Tuning a nanobody against a ferritin/DPS protein

Our starting design is a 124-residue nanobody, numbered sequentially rather than by an antibody scheme: QVQLVESGGGLVQPGGSLRLSCAASGFTLSDYGAGWFRQDPGKEREFVAALGGTDGSTAYADSVKGRFTISRDNAKNTLYLQMNNPKPEDTAVYYCARTFQGEVTRSLNLYPYWGQGTQVTVSS

Its target is a ferritin/DPS domain-containing protein from Piscirickettsiaceae: MSVINQLKTIQADAHAYYLQLHQIHWLVQGTRFKAMHEMTEGYYERMSELYDDAAERLLQKGALPLLNLDELKAASTLPALTETRFDEKAVLAYVESMLAHWIKAFKALAEAAEAEDDRVTTAIADEQMEVLEKDDWMLKATKGEAVYK

Folding the sequences together gives this model.
Amino acid sequence: MSVINQLKTIQADAHAYYLQLHQIHWLVQGTRFKAMHEMTEGYYERMSELYDDAAERLLQKGALPLLNLDELKAASTLPALTETRFDEKAVLAYVESMLAHWIKAFKALAEAAEAEDDRVTTAIADEQMEVLEKDDWMLKATKGEAVYK
Amino acid sequence: QVQLVESGGGLVQPGGSLRLSCAASGFTLSDYGAGWFRQDPGKEREFVAALGGTDGSTAYADSVKGRFTISRDNAKNTLYLQMNNPKPEDTAVYYCARTFQGEVTRSLNLYPYWGQGTQVTVSS
């Protein structure tokens, strides 16, 4: 898949995650509410930035980004999030799934960008993977999972 | 509302067969990874099989590989576990579960939604 097409998918999925993280942010319940509320806020702010960054990189490469809700929905790979209540376990599982999704997406973007000799997009993807690997470690530590062998 | 309801459990003879069903409602099953887990009393849940929603890939625990088959009927929004040649050690409560993502996973922690379970007893 081309760099252009992958950037469009990234733009659409960032938009979809932004909306879904708000849904979770509003509807999480339990003794860890404040922590989960703040965690999802931090992540939807990052999704807002990624949504814009992907669109602007498309423009820098001479391509039109996705411009409306119909195009964004059609390009997104995310299933609908239909739940109206979330506990801490569900929030942590969702975030872990999102981090895995992005690590895979940016690894694929880096590979395509290298093949196209697109050094700027490669650098963008590598920067995202660095942040995501740190997030993954922090999340595992939050869950009490082993973070070393 | 996300709901998973298992059925089809019961008593089965060694070497026979049994098919478990998991009726899903409130979501489209083929969009997500889904799986079967089992649990003996007093033990942690153990991975049995998983099916990917997006790519249709499968994973099986070594103990059931070649004997159990996971499948899905999209028209019925139902996940299945075909249990061929069951052994006494397959006796357990069987649970179906769903992830937030479309890929297979063996990791219990990635399954936020579970059914109530159905008992399978393989006579010794």
């Amino acid at each position: 898949m081309s760099v252009i097409n992958q950037l469009k998918t990234i733009q659409a999925d960032a938009h979809a995650y932004y909306l879904q993280l708000h849904q979770i942010h509003w509807l999480v319940q339990g003794t860890r509410f404040k922590a989960m509320h703040e965690m999802t806020e931090g992540y939807y702010e990052r999704m807002s930035e990624l949504y814009d960054d992907a669109a602007e990189r498309l423009l820098q490469k001479g391509a039109l980004p996705l411009l409306n809700l119909d195009e964004l929905k059609a390009a997104s790979t995310l299933p609908a999030l239909t739940e109206t209540r979330f506990d801490e376990k569900a929030v942590l599982a969702y975030v872990e799934s999102m981090l895995a999704h992005w690590i895979k997406a940016f690894k694929a973007l880096a590979e395509a960008a290298e093949a196209e000799d697109d050094r700027v997009t490669t650098a963008i993807a590598d920067e995202q993977m660095e942040v995501l690997e740190k997030d993954d470690w922090m999340l595992k530590a939050t869950k009490g999972e082993a973070v070393y062998k | 509302q996300v709901q998973l309801v298992e059925s089809g459990g019961g008593l089965v003879q060694p070497g026979g067969s049994l098919r478990l069903s998991c009726a899903a409602s409130g979501f489209t099953l083929s969009d997500y990874g889904a799986g079967w887990f089992r649990q003996d009393p007093g033990k942690e849940r153990e991975f049995v099989a998983a099916l990917g929603g997006t790519d249709g890939s499968t994973a099986y625990a070594d103990s059931v590989k070649g004997r159990f088959t996971i499948s899905r009927d999209n028209a019925k929004n139902t996940l299945y576990l075909q249990m061929n040649n069951p052994k006494p050690e397959d006796t357990a409560v069987y649970y179906c579960a769903r992830t937030f993502q479309g890929e297979v996973t063996r990791s219990l922690n990635l399954y936020p939604y579970w059914g109530q379970g159905t008992q399978v007893t393989v006579s010794s």

Every structure and binding outcome here is computed, not measured.

The nanobody sits mainly on its CDR3 loop. Its F100 nestles among target L81, A90, A93 and Y94, and its P112 rests on A90 and A93. Binder V2, R98 and Y113 gather around target E83, while binder Q101, E103 and L110 meet target S97, K104 and E96 respectively, and binder N109 reaches K143 and E145. From CDR1, G26 hydrogen-bonds to target T82, and Y32 lies along target P79 and A80.

1. Q: Were the binder to carry F100V, how would it fare against the starting design? A: Likely worse. The phenylalanine ring spans target L81, A90, A93 and Y94, whereas the valine variant cannot be placed reliably. Valine is also hydrophobic, but probably too short to cover this patch.

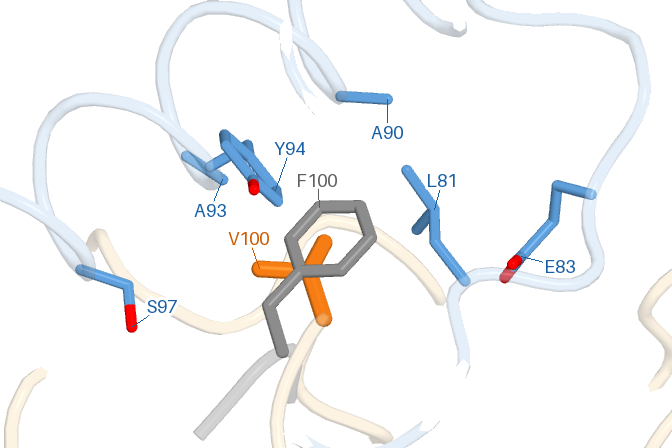
F100V beside target L81, A90, A93 and Y94, with the old side chain gray, the new one orange and target residues blue. Here and below, any dashes link polar atoms that lie close in one sampled model; a bond that most other predictions lack is treated as absent in the text.

2. Q: Would Y32K with Y113R help or hurt the interaction? A: Hurt, by prediction. Binder Y32 touches target P79 and hydrogen-bonds to the A80 backbone, while binder Y113 leans on and hydrogen-bonds to target E83. With both rings replaced by flexible cations, no dependable binding arrangement emerges. We cannot apportion the blame.

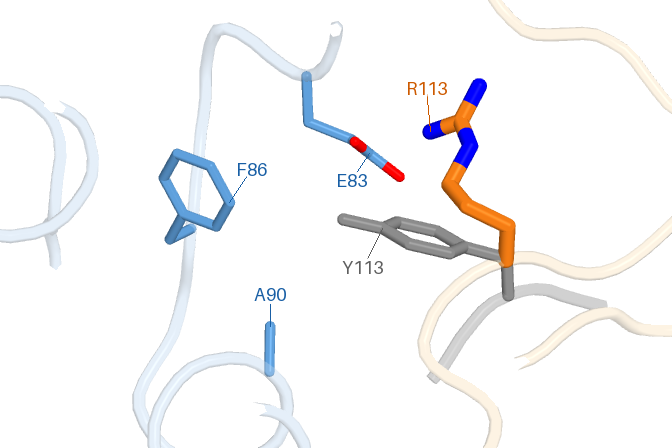
Y113R with target E83, F86 and A90.

3. Q: If we made F100V together with L110Y, would the binder lose grip? A: Yes, its predicted grip loosens. Binder L110 originally rests against target E96, but this variant's placement is too uncertain to describe new contacts. F100V already hurts alone, so we learn little about the tyrosine.

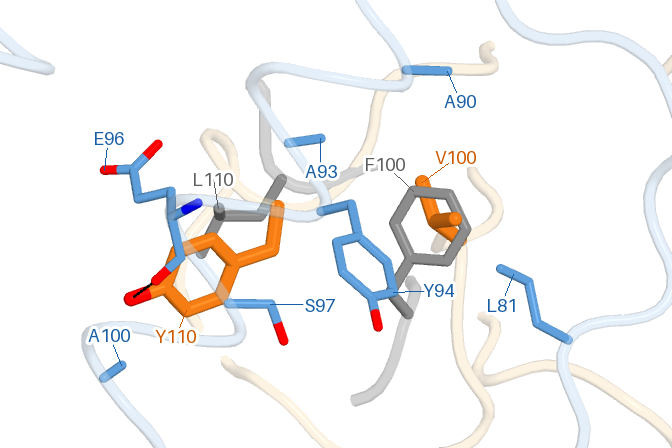
F100V and L110Y near target L81, Y94, E96 and A100.

4. Q: Is it true, as a colleague thinks, that the F100S variant binds more poorly? A: Yes, the prediction agrees. Small, polar serine presumably cannot replace the ring's contact with target L81, A90, A93 and Y94, and the binder finds no convincing seat.

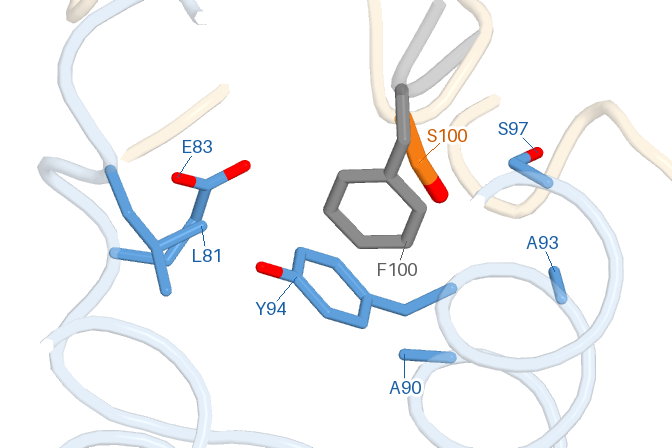
F100S facing target L81, A90, A93 and Y94.

5. Q: Is binding preserved, improved or reduced following N109S? A: Improved, as computed. Asparagine touches target K143 and hydrogen-bonds to E145; serine hydrogen-bonds to target E96 and K143. Its compact hydroxyl can both donate and accept, which may suit these oppositely charged neighbours. Binder Q101 eases off target S97. N109S enters our working design, the reference for what follows.

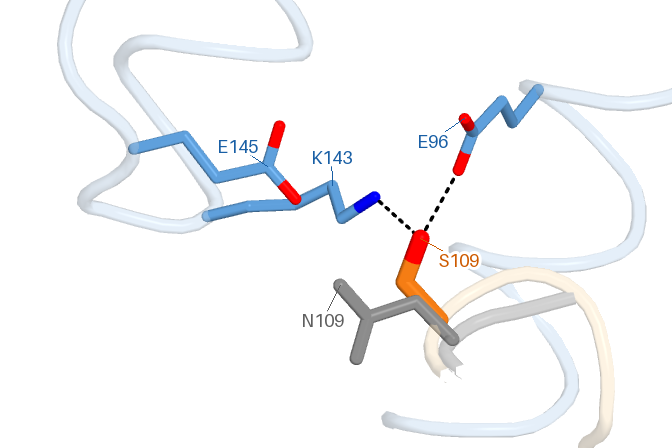
N109S among target E96, K143 and E145.

6. Q: Good or bad for binding: F100M with S109R? A: Bad, in the model. Methionine keeps target A93 and Y94 and adds F86, but loses L81 and A90. Arginine lies against target K143 and E145 without serine's hydrogen bonds. Binder Q101 gains target Y17 and S97, yet binder E103 loses its salt bridge to K104. Either mutation could be responsible.

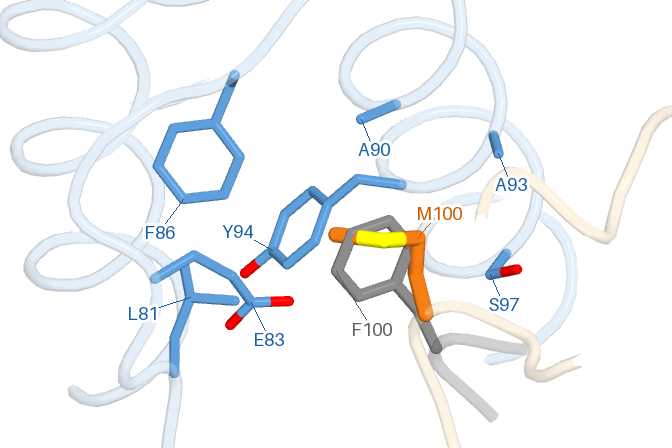
F100M with target L81, F86, A90, A93 and Y94.

7. Q: How would a binder carrying P112I compare with the working design? A: It would likely fare worse. Proline touches target A90 and A93, isoleucine only A93, and binder V2 parts from target E83. Proline's rigid ring may both shape CDR3 and fit closely against these small alanines.

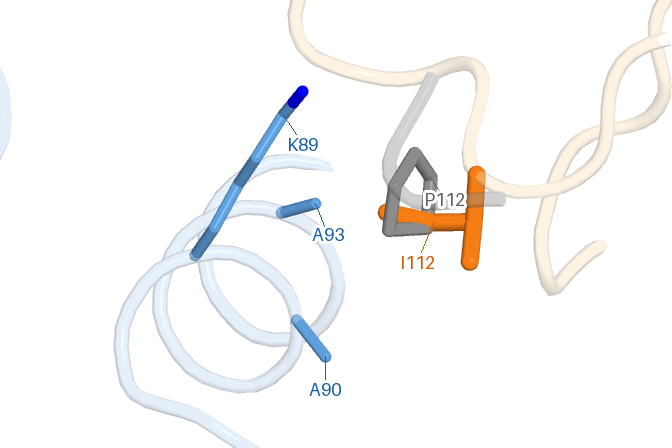
P112I beside target K89, A90 and A93.

8. Q: Would F100I help or hurt? A: It is predicted to hurt badly. The ring's fit against target L81, A90, A93 and Y94 gives way to a complex with no trustworthy geometry. Isoleucine is thoroughly nonpolar, so size and flatness seem to matter as well as greasiness.

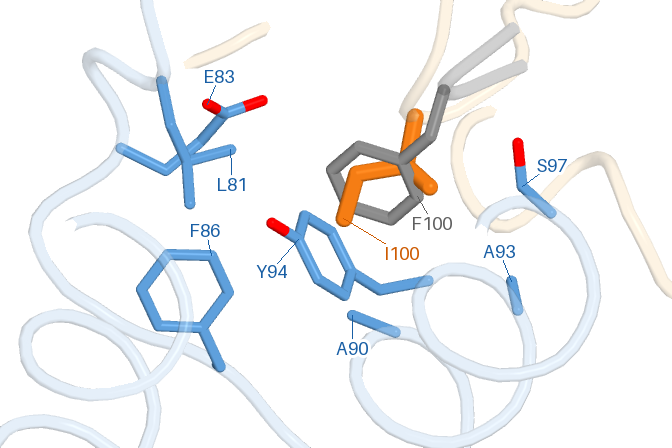
F100I near target L81, F86, A90, A93 and Y94.

9. Q: Would a variant with A34T and D55S lose grip? A: No, its expected grip stays about the same. Neither position, in CDR1 and CDR2 respectively, holds a lasting target contact before or after. Binder D31 loses a contact with target P79 at no evident cost. We keep neither mutation.

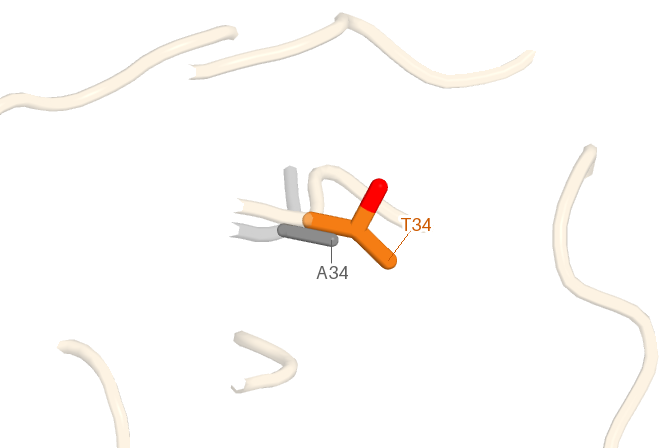
A34T, with no target residue close enough to draw.

10. Q: A colleague expects Q101T with L110Y to bind more poorly than the working design; do you agree? A: Yes, predicted binding is weaker. Glutamine grazes target S97, and threonine only brushes it and P79. Tyrosine retains leucine's contacts with target E96 and S97 and adds A100. Binder D31 leaves target P79, but variant 9 tolerates that, so the contacts do not explain the decline.

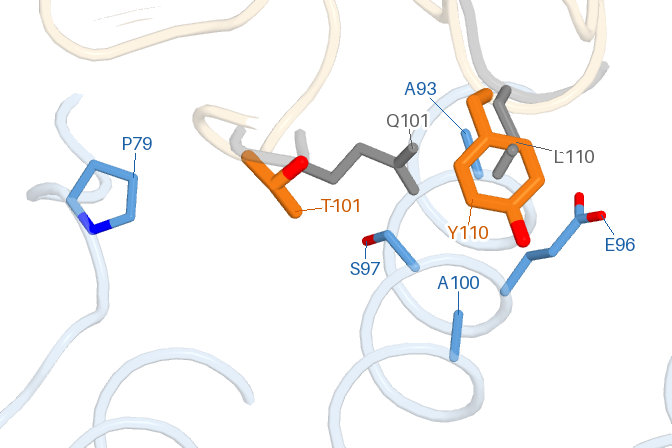
L110Y and Q101T with target P79, E96, S97 and A100.

11. Q: Following S57D and V104A, is binding preserved, improved or reduced? A: Preserved, by prediction. Neither the CDR2 site nor the CDR3 site steadily engages the target with either side chain, which probably explains the tolerance. Binder D31 again slips off target P79. The working design is unchanged.

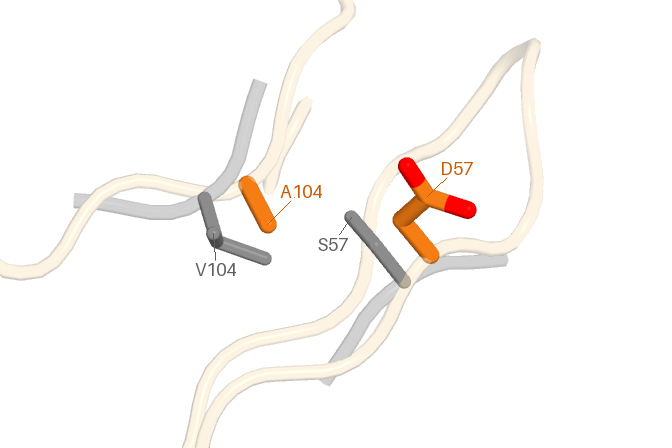
S57D and V104A, with no target residue near enough to show.

12. Q: Is Y32F good or bad for binding? A: Good, as modelled. Removing the hydroxyl from this CDR1 residue sacrifices a hydrogen bond to the target's A80 backbone, but the ring keeps P79 and gains L81. A plain aromatic ring may settle better against those nonpolar side chains. Binder Q101 also regains target S97. Y32F joins N109S in the working design.

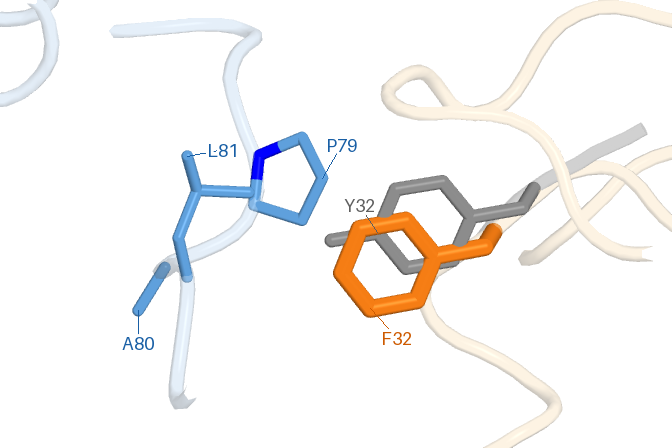
Y32F against target P79, A80 and L81.

13. Q: Were the working design to carry F27D and F100S, how would it fare? A: Likely far worse. Binder F27 only skims target T82, while binder F100 by now contacts L81, F86, A90, A93 and Y94. Without the two rings, the binder cannot be positioned with confidence. F100S is the natural suspect, given variant 4, though F27D may contribute.

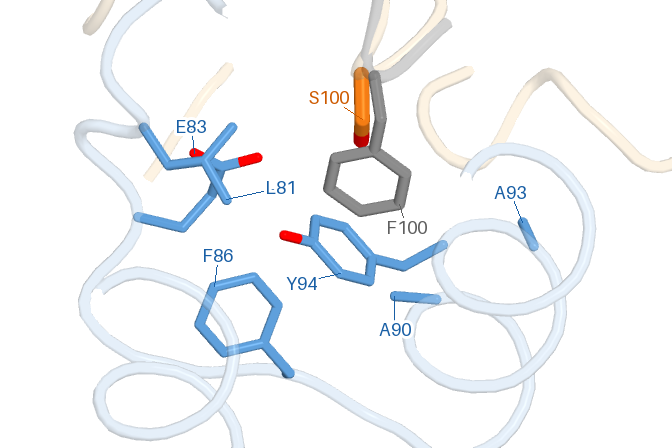
F100S, overlaid on the earlier design's pose, with target L81, F86, A90, A93 and Y94.

14. Q: Would F27L with E103G help or hurt the interaction? A: Hurt, the calculation says. Position 27 trades its light touch on target T82 for E83, and glycine removes the salt bridge to target K104. Binder P112 and Y113 gain target K89 and A90 respectively, but binder V2 leaves E83 and binder G26 loses its hydrogen bond to T82. The lost polar links may outweigh the gains, although neither mutation is tested alone.

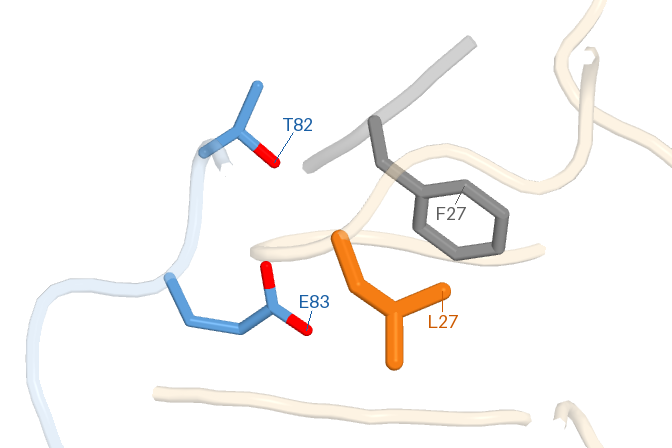
F27L next to target T82 and E83.

15. Q: If F100S alone were made in the present working design, would it lose grip? A: Yes, its predicted grip loosens greatly. Of the target patch under the ring, serine reaches only Y94. Binder F32 also loses target L81, and binder E103 its salt bridge to K104, suggesting that F100 steadies the wider interface.

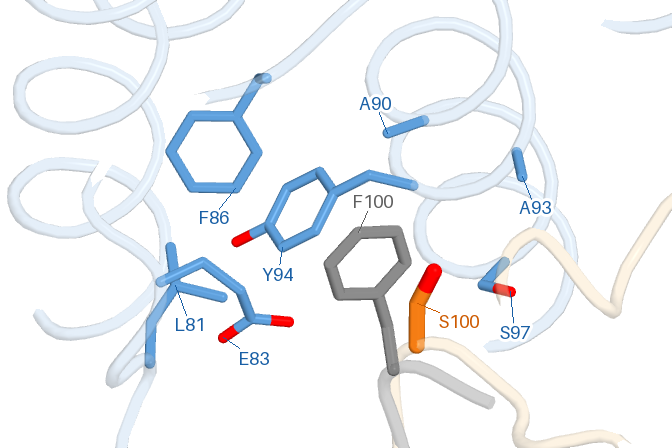
F100S amid target L81, F86, A90, A93 and Y94.

16. Q: My colleague thinks the F100H variant binds more poorly; what is your opinion? A: The prediction sides with your colleague. Histidine holds target A93 and Y94 but gives up L81, F86 and A90. Its ring is flat, yet probably too small and polar for this surface.

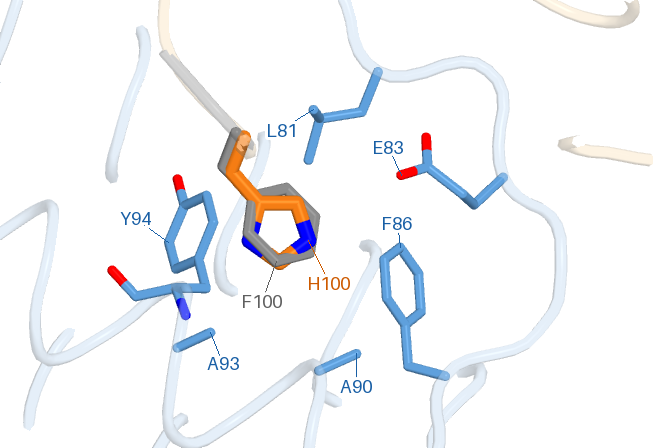
F100H beside target L81, F86, A90, A93 and Y94.

17. Q: Is binding preserved, improved or reduced by G102R with R106E? A: Improved, in the model. Where glycine has no stable contact, R102 reaches from CDR3 to hydrogen-bond with the target's T77 backbone and lie along P79. Arginine suits such a loop, offering a long stem and a hydrogen-donating tip. Binder position 106 has no steady partner either way, so the contacts point to G102R without isolating it. Both mutations are carried forward.

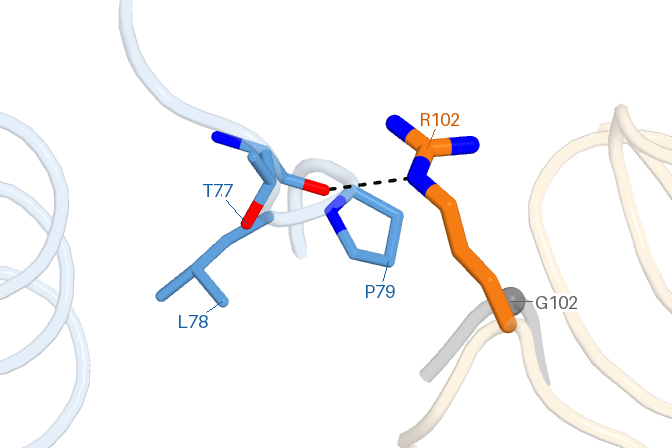
G102R alongside target T77, L78 and P79.

18. Q: Good or bad for binding: G26Y with S57D? A: Neither, as computed. Binder position 26 keeps its hydrogen bond to target T82, plausibly because that bond uses the backbone. Position 57 still has no steady target contact, and binder Q1 gains target E83 without evident benefit. The working design stands.

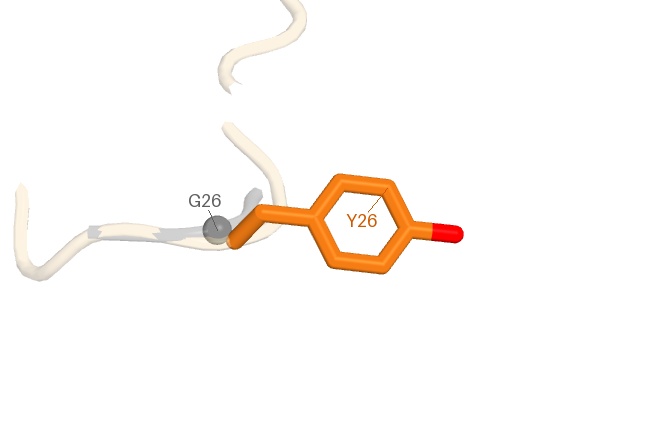
G26Y, with no target residue within drawing range.

The best design overall carries Y32F, G102R, R106E and N109S, has a confidently modelled interface, and is predicted to bind far better than the start: QVQLVESGGGLVQPGGSLRLSCAASGFTLSDFGAGWFRQDPGKEREFVAALGGTDGSTAYADSVKGRFTISRDNAKNTLYLQMNNPKPEDTAVYYCARTFQREVTESLSLYPYWGQGTQVTVSS

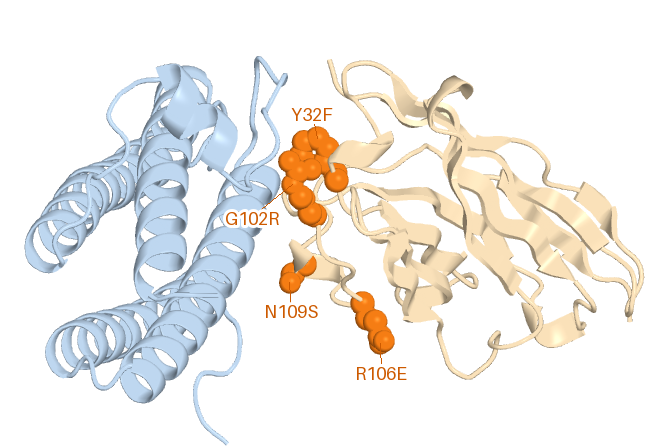
The whole final complex, target pale blue and binder pale orange, with side chains that differ from the start as orange spheres.

So what does this target want? The predictions favor a large, flat, nonpolar phenylalanine at binder position 100, covering target L81, F86, A90, A93 and Y94. Around it they favor phenylalanine at 32 against target P79 and L81, and proline at 112 against the helix alanines. Serine is preferred at 109, where it hydrogen-bonds to target E96, and arginine at 102, tested only alongside binder E106, reaches the target's T77 backbone. The favored design also keeps L110 against target E96 and S97, and holds target E83 through a salt bridge from R98 and a hydrogen bond from Y113.

The predictions disfavor small, branched or polar residues at binder position 100, and isoleucine at 112. Paired mutations argue more tentatively against methionine at 100, tyrosine at 110, cations at 32, 109 or 113, and replacing F27 or E103. The mutations tried at 26, 34, 55, 57 and 104 are tolerated but offer no predicted gain.